# Redesigning a nanobody against a bacterial BspA family protein

The target was a bacterial BspA family leucine-rich repeat surface protein, possibly a single domain of it: MKHKPTNVFELKELVRNEKINLGDIDTSNVGSFGLLFQNSTRKDFSGIETWGTSNVTYMVGTFSGAKHFNQDISSWDVSNVFEMSNMFLDADSFNQVVKWLGCS

The starting nanobody, numbered sequentially rather than by an antibody scheme, was: QVQLVESGGGLVQAGGSLRLSCVVSGSASIFADAGWYRQAPGKQRELVAAIEPGGTTSYVDSVKGRFTISKDNAKKTVYLQMNSLKPEDTADYFCNLEYFDGDSGWVWGQGTQVTVSS

Structure prediction before any mutation:
Amino acid sequence: MKHKPTNVFELKELVRNEKINLGDIDTSNVGSFGLLFQNSTRKDFSGIETWGTSNVTYMVGTFSGAKHFNQDISSWDVSNVFEMSNMFLDADSFNQVVKWLGCS
Amino acid sequence: QVQLVESGGGLVQAGGSLRLSCVVSGSASIFADAGWYRQAPGKQRELVAAIEPGGTTSYVDSVKGRFTISKDNAKKTVYLQMNSLKPEDTADYFCNLEYFDGDSGWVWGQGTQVTVSS
Repeated sequence: MKHKPTNVFELKELVRNEKINLGDIDTSNVGSFGLLFQNSTRKDFSGIETWGTSNVTYMVGTFSGAKHFNQDISSWDVSNVFEMSNMFLDADSFNQVVKWLGCS
Repeated sequence: QVQLVESGGGLVQAGGSLRLSCVVSGSASIFADAGWYRQAPGKQRELVAAIEPGGTTSYVDSVKGRFTISKDNAKKTVYLQMNSLKPEDTADYFCNLEYFDGDSGWVWGQGTQVTVSS
């Protein structure tokens, strides 16, 4: 892991730089993914499936408007997340079955 | 629309204290992340403190133990308590709150100046 942000503001700076591979980011010290990829133009989300999410409590709008996002994130631990409304709002390419979304 | 108004800045002697306030207008159900940034003359804006919707806080190393970020959801206010101020803390201080409104993720205030004299 080459990057270890301690909050969502530092994490946003990293993910906005499309030259950074998402798999090089250690997210274990980040407690919020609020609006993290909102309206992102990023096309390659590979590596995001490896993110440690057990300390994340908030995921509102994480991929809202991320029109190219379609990565499988079923591996994410969302057991401590208390709010994830609009996580995929306007994420037009998203087509994954994710069991922790509570929809079946 | 969400608007942010900062206050509480001013001139203070080294070792003193100030409490900055950032008053948020808009939706009552805002659980977005909030942060305080500062920008000294000739320097880039830097994150000073952040508070997550769950209450977890983080700080840049230069202010740890001296600054405390908090919020009061009932007053829609984010605070920065600054103790043991140093001349190096002199800067414009800006509150930034991330909101979900479909189009915009960030709202900044106009800033409040903090000047720490020796």

All structures and outcomes here are computed predictions rather than measurements, and real binding may differ.

## CDR1 and CDR3 along the target's helix and loops

The E98D variant, with a shorter acid in CDR3, was predicted to bind about as well as the starting design. E98 had rested against K12 in the target's helix and formed a salt bridge with it. Aspartate kept the bridge and packed on the target's F9 and L35, while the binder's framework Y37 lost touch with F9. Either acid could apparently reach the lysine, and E98 stayed.

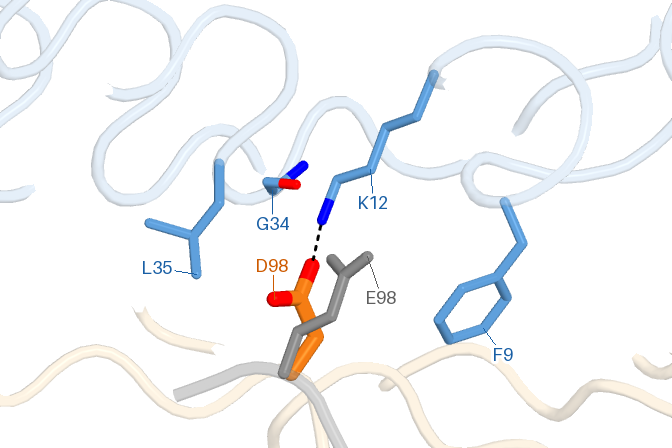
E98D near the target's F9, K12 and L35, with the old side chain in gray, the new one in orange and target residues in blue. The close-ups each come from a single predicted structure, whose polar contacts are dashed; only those that persist from model to model count as bonds in the text.

For D33N, in CDR1, the predicted change in binding was a large decrease. D33 had packed on the target's V8 and F9 and hydrogen-bonded to its S32, but with asparagine the model could not place the nanobody reliably. The two side chains are nearly the same size, which suggested that the negative charge or the hydrogen-bonding pattern mattered.

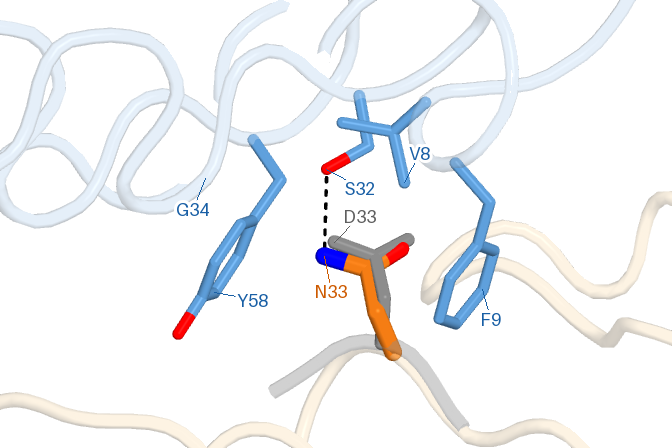
D33N beside the target's V8, F9 and S32.

A32G/F100V, set against the starting design, was a stronger predicted binder and became the current lead. Position 32 in CDR1 only grazed the target's Y58, before and after. In CDR3, F100 had lain against the target's L35, N86 and L89, whereas valine found no consistent partner. Meanwhile, the binder's N96 gained a hydrogen bond to the target's K12. Smaller residues may have let the loops settle differently, though neither replacement could be credited alone.

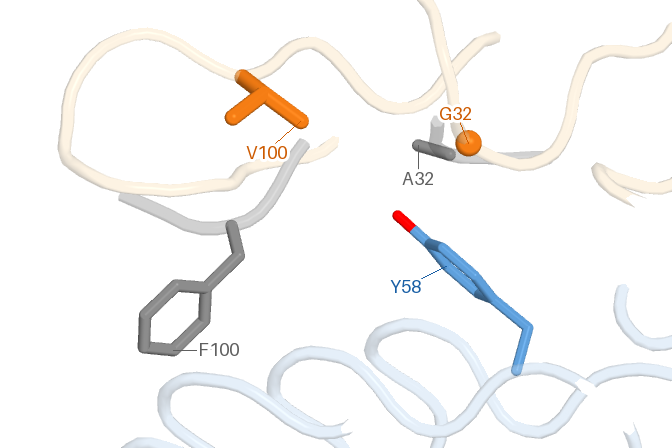
A32G/F100V with the target's Y58, the old binder laid onto the new pose.

The G32Y variant was expected to bind far less avidly than the current lead. Tyrosine packed against the target's Y58, which glycine had hardly reached, and the binder's P53 and W106 picked up the target's F82 and V8, respectively. However, the bond from N96 to K12 disappeared. Making room for the ring may have pushed the nanobody into a less favorable fit.

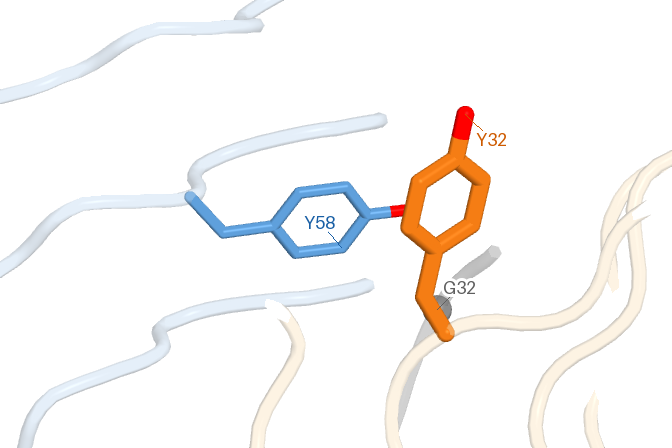
G32Y next to the target's Y58.

## The edges of CDR2 and CDR3

With S58E/G105L, predicted binding fell steeply. The binder's S58 in CDR2 had hydrogen-bonded to the target's N7, and G105 in CDR3 had just brushed the target's L35 and Q38. The variant had no dependable pose. A long acid could have spoiled the short polar link, or leucine could have crowded the loop, but the two effects could not be separated.

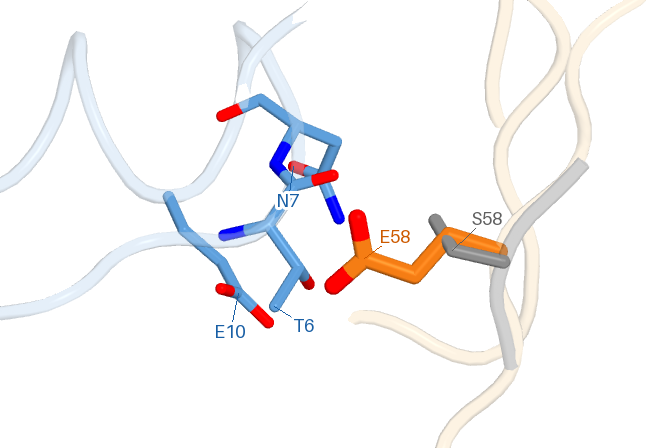
S58E near the target's T6, N7 and E10, with the variant laid onto the earlier design's pose.

E98G, compared with the current lead, was modelled as a stronger binder and was carried forward. In that lead, E98 no longer bridged to the target's K12, instead packing on its L35 and Y58 and hydrogen-bonding to Y58. Glycine kept only a faint touch on L35, and the binder's S104 also stopped packing there. Lost contacts do not explain a gain, but removing a charge beside a hydrophobic patch, or freeing the CDR3 backbone, might have helped.

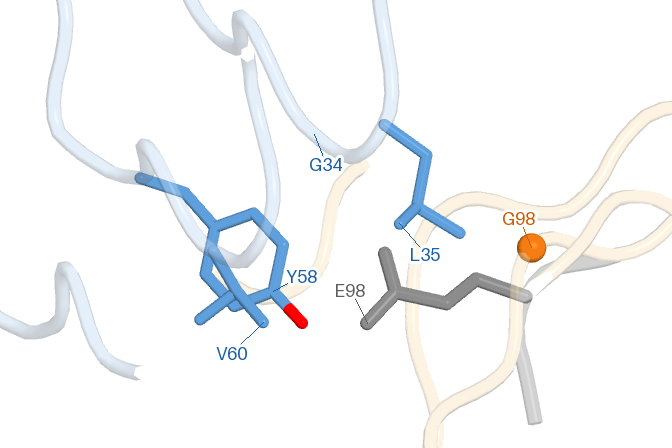
E98G among the target's L35, Y58 and V60.

The E52H variant was expected to bind much less tightly than the current lead. E52 in CDR2 had lain against the target's G31 and S32 and hydrogen-bonded to the backbone of G31. Histidine kept the packing but lost the bond. A flexible carboxylate is a good partner for a backbone NH, and in this pose the stiffer ring was probably a poor substitute.

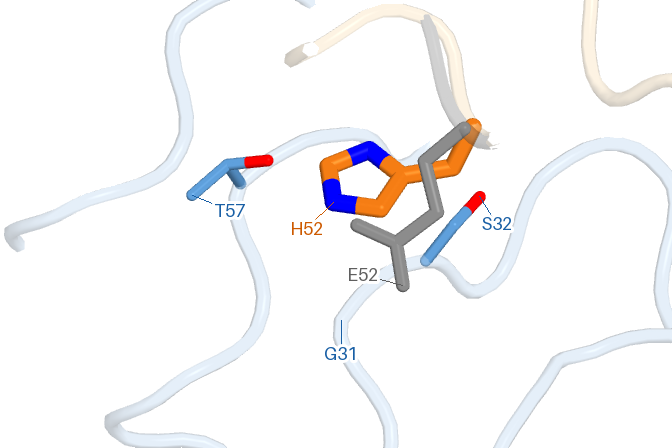
E52H beside the target's G31, S32 and T57.

For P53G/S104R, the model predicted essentially no change in binding, so the lead stood. In CDR2, glycine gave up proline's packing on the target's Y58. In CDR3, arginine lost the backbone hydrogen bond that S104 had made to the target's Q38, and W106 came away from the target's L35. In return, the binder's D33 reached Y58, and E52 gained packing on the target's N7 and a bond to its V8 backbone. The gains and losses may have cancelled.

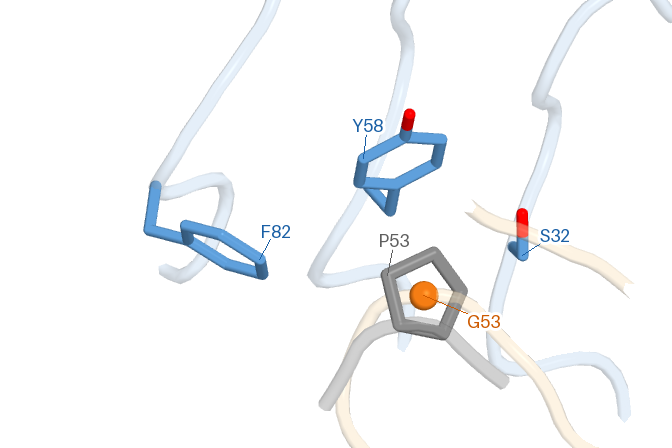
P53G near the target's S32, Y58 and F82.

## The surface around the target's F9

D33N, this time made in the lead carrying A32G/E98G/F100V, was a much weaker predicted binder. Asparagine reproduced aspartate's packing on the target's V8 and F9 and its hydrogen bond to S32, so the contacts did not account for the drop. Together with the earlier result, this pointed to the carboxylate itself, perhaps as a stronger hydrogen-bond acceptor or as a support for the binder's own loops.

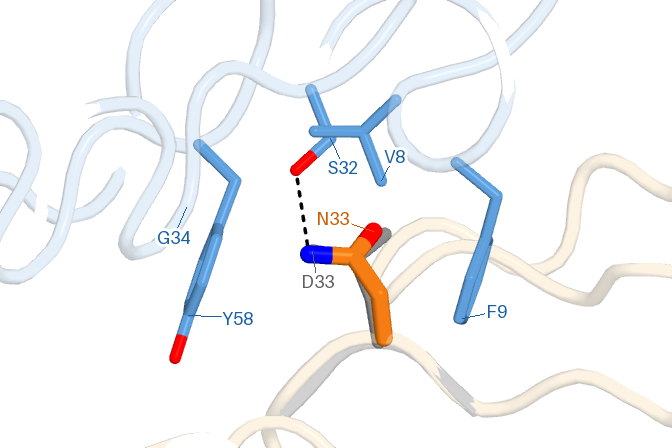
D33N in the later background, with the target's V8, F9 and S32.

The D33A/P53S variant was predicted to bind far more weakly than the current lead. Alanine still touched the target's F9 but lost V8 and the bond to S32, while serine packed on the target's Y58 as proline had. The binder's E52 again gained the N7 and V8 contacts, though it stopped packing on S32. Given the D33N results, losing the aspartate was the likelier cause.

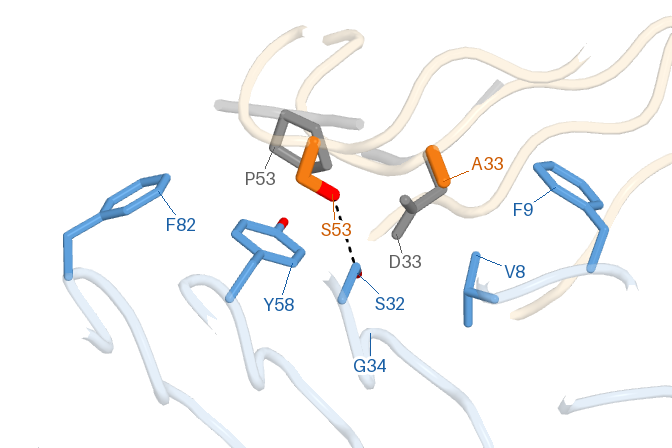
D33A/P53S with the target's V8, F9, S32 and Y58.

G35L, in the binder's CDR1, brought a large decrease in predicted binding. Glycine had scarcely touched the target's F9, and leucine packed directly against it. But the binder's D33 and N96 both lost their hold on that ring, and W106 lost its bond to the backbone of the target's L35. The space above the glycine seemed to be where F9 needed to sit.

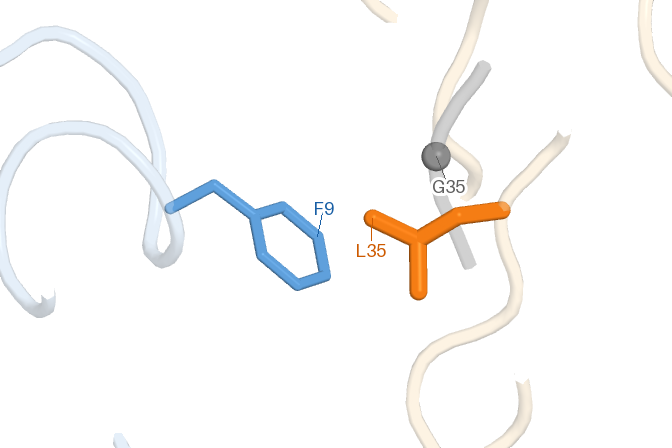
The binder's G35L against the target's F9.

D33L/W106Y, set against the current lead, was a far weaker binder by prediction, and no convincing complex emerged. Leucine could not supply D33's hydrogen bond to the target's S32. Tyrosine offered a smaller ring than W106 in CDR3, which had spanned the target's F9, K12 and L35 and bonded to the L35 backbone. Losing D33 had been costly by itself, so this said little about the tyrosine.

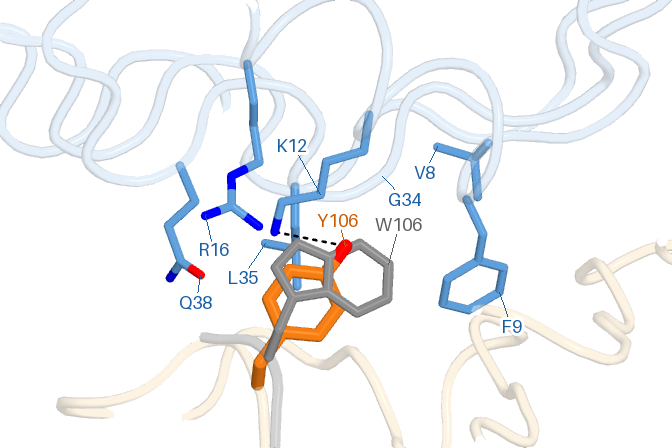
W106Y with the target's F9, K12, L35 and Q38.

The G35K/A50V variant was expected to bind much less avidly than the current lead, and it also lacked a reliable pose. The binder's G35 had left room for the target's F9, and A50 in CDR2 had fitted against the target's N7 and F9. Both replacements added bulk around the same ring, and lysine added a charge as well. Crowding was a plausible cause, consistent with G35L.

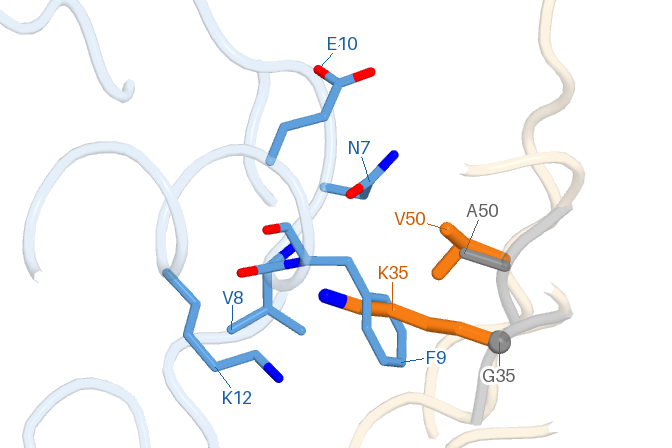
G35K/A50V near the target's N7, F9 and K12, with the variant laid onto the earlier design's pose.

## CDR3 and the target's loops

For V100L, predicted binding was about unchanged. Valine had only skimmed the target's V60 and N86, and the longer leucine packed on both. The added contact brought no clear benefit, suggesting that this part of CDR3 contributed little, and valine was kept.

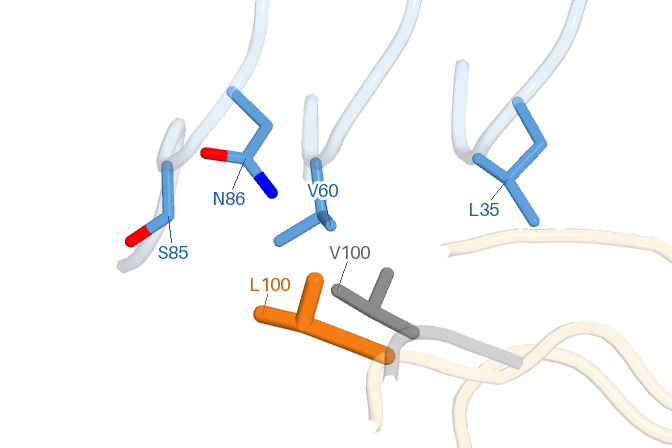
V100L near the target's L35, V60 and N86.

E52N/W106S was, in the model, roughly equivalent to the current lead, but it bound in a shifted pose and was not adopted. Asparagine lost E52's bond to the target's G31 backbone, and serine kept none of W106's contacts. The binder's N96 left the target's F9, and S104 let go of its Q38. Instead, the backbones of the binder's G98 and V100 bonded to the target's K12 and Q38, respectively, and Y99 packed on its L35. This rearrangement of CDR3 contacts seemed to compensate, so E52 and W106 may have been important only in the lead's pose.

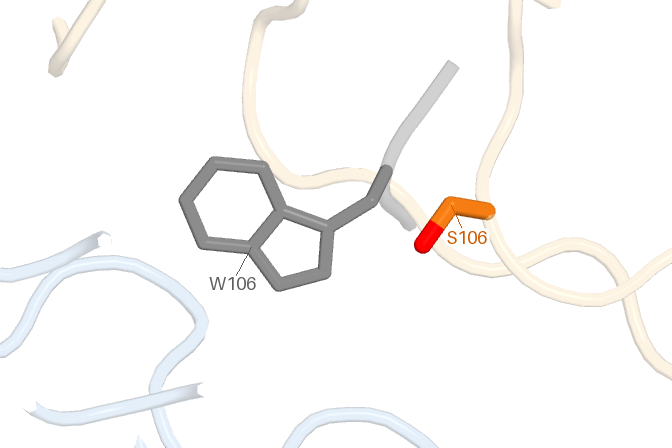
E52N/W106S at position 106, with the old binder laid onto the new pose and no target residue near enough to draw.

The S104H variant was expected to bind about as well as the current lead. Histidine preserved serine's backbone hydrogen bond to the target's Q38, packed on the target's L35 and S64, and added a hydrogen bond to S64. Polar groups at an interface must give up bonds to water, which may have offset the gain. Serine stayed.

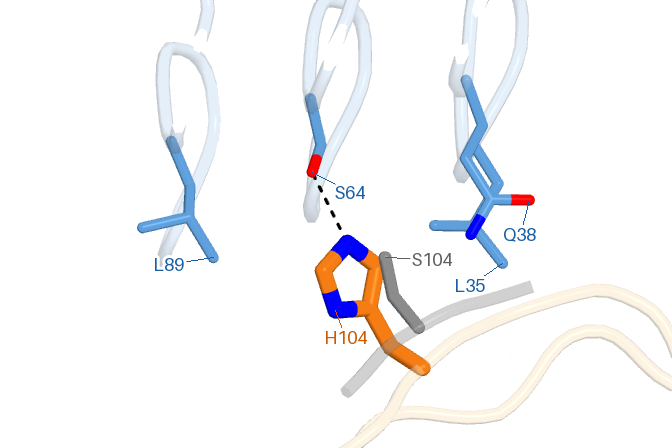
S104H with the target's L35, Q38 and S64.

## CDR1 and CDR2 beside the target's Y58

With G32I, predicted binding decreased, though less sharply than with G32Y. Isoleucine packed on the target's G34, L35 and Y58, where glycine had made only a glancing contact with Y58. Once again, filling this space did not pay, perhaps because a bulky side chain kept CDR1 from its preferred shape or position.

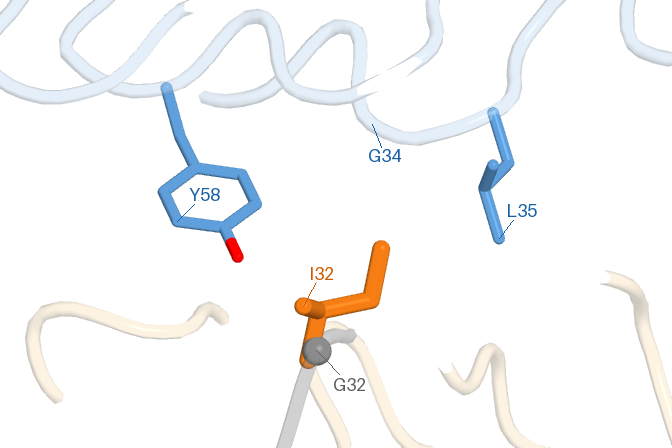
G32I against the target's G34, L35 and Y58.

G32L/A50L, set against the current lead, was a much weaker predicted binder, with no trustworthy pose. Leucines replaced both the glycine near the target's Y58 and the alanine that had fitted against its N7 and F9. Bulk at binder position 32 had already been unfavorable alone, so the contribution of A50L remained uncertain.

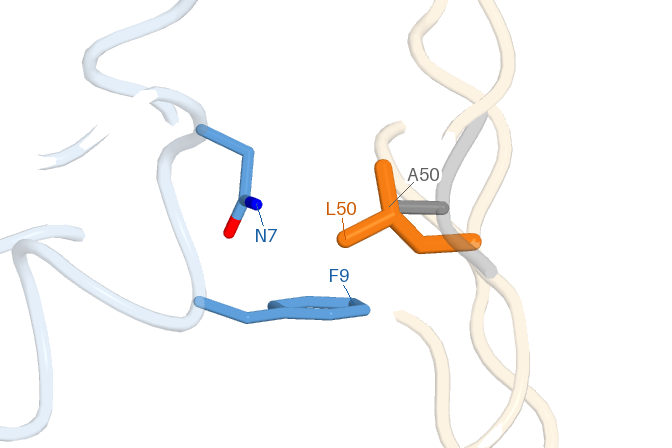
A50L beside the target's N7 and F9.

The P53A variant was predicted to bind more avidly than the current lead, and it took over. Alanine packed on the target's Y58 as proline had, while the neighboring E52 gained packing on the target's N7 and a hydrogen bond to its V8 backbone. Those E52 contacts had also appeared in the designs with glycine or serine at position 53, suggesting that removing proline's ring let CDR2 adjust. Here they came with the Y58 packing intact and no second replacement to offset them.

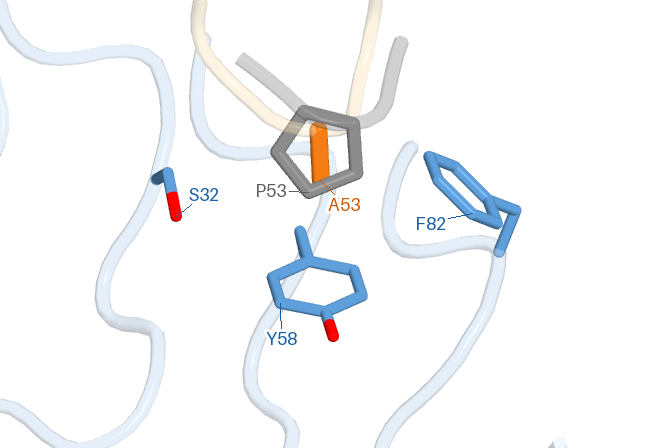
P53A near the target's S32, Y58 and F82.

## What this target wants from a binder

The best design carried A32G/P53A/E98G/F100V, had a confidently modelled interface, and was predicted to bind far better than the starting nanobody.

Its sequence was: QVQLVESGGGLVQAGGSLRLSCVVSGSASIFGDAGWYRQAPGKQRELVAAIEAGGTTSYVDSVKGRFTISKDNAKKTVYLQMNSLKPEDTADYFCNLGYVDGDSGWVWGQGTQVTVSS

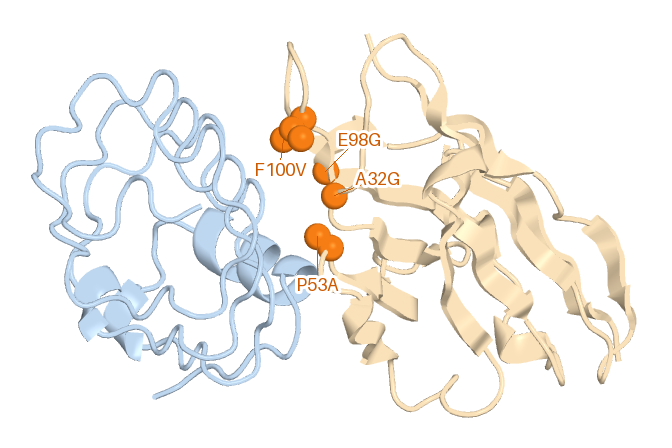
The final complex, with the target in pale blue, the binder in pale orange and the side chains that differ from the start as orange spheres.

The predictions favored a binder that cradled the target's F9, using D33, Y37, L47, A50, N96 and W106, with glycine at binder position 35 leaving room for the ring. Aspartate at position 33, bonded to the target's S32, was the clearest requirement, since even asparagine was heavily penalized.

Around that center, the favored pose used well-placed hydrogen bonds. The binder's E52 met the backbone of the target's V8 and G31, S58 met N7, N96 met K12, and the backbone of S104 met Q38. W106 supplied a broad aromatic surface and a bond to the target's L35 backbone, although a shifted pose managed without both it and E52.

Elsewhere the predictions favored small side chains: glycine at binder positions 32 and 98, and alanine at 53 against the target's Y58. Positions 100 and 104 tolerated larger residues without clear benefit. The things to avoid were replacing D33, putting histidine at 52, and adding bulk at 32 or 35. Enlarging A50 and the S58E/G105L pair also looked risky, though those replacements were never tested singly. Every replacement that was kept made a side chain smaller, and extra contacts alone were a poor guide to predicted binding.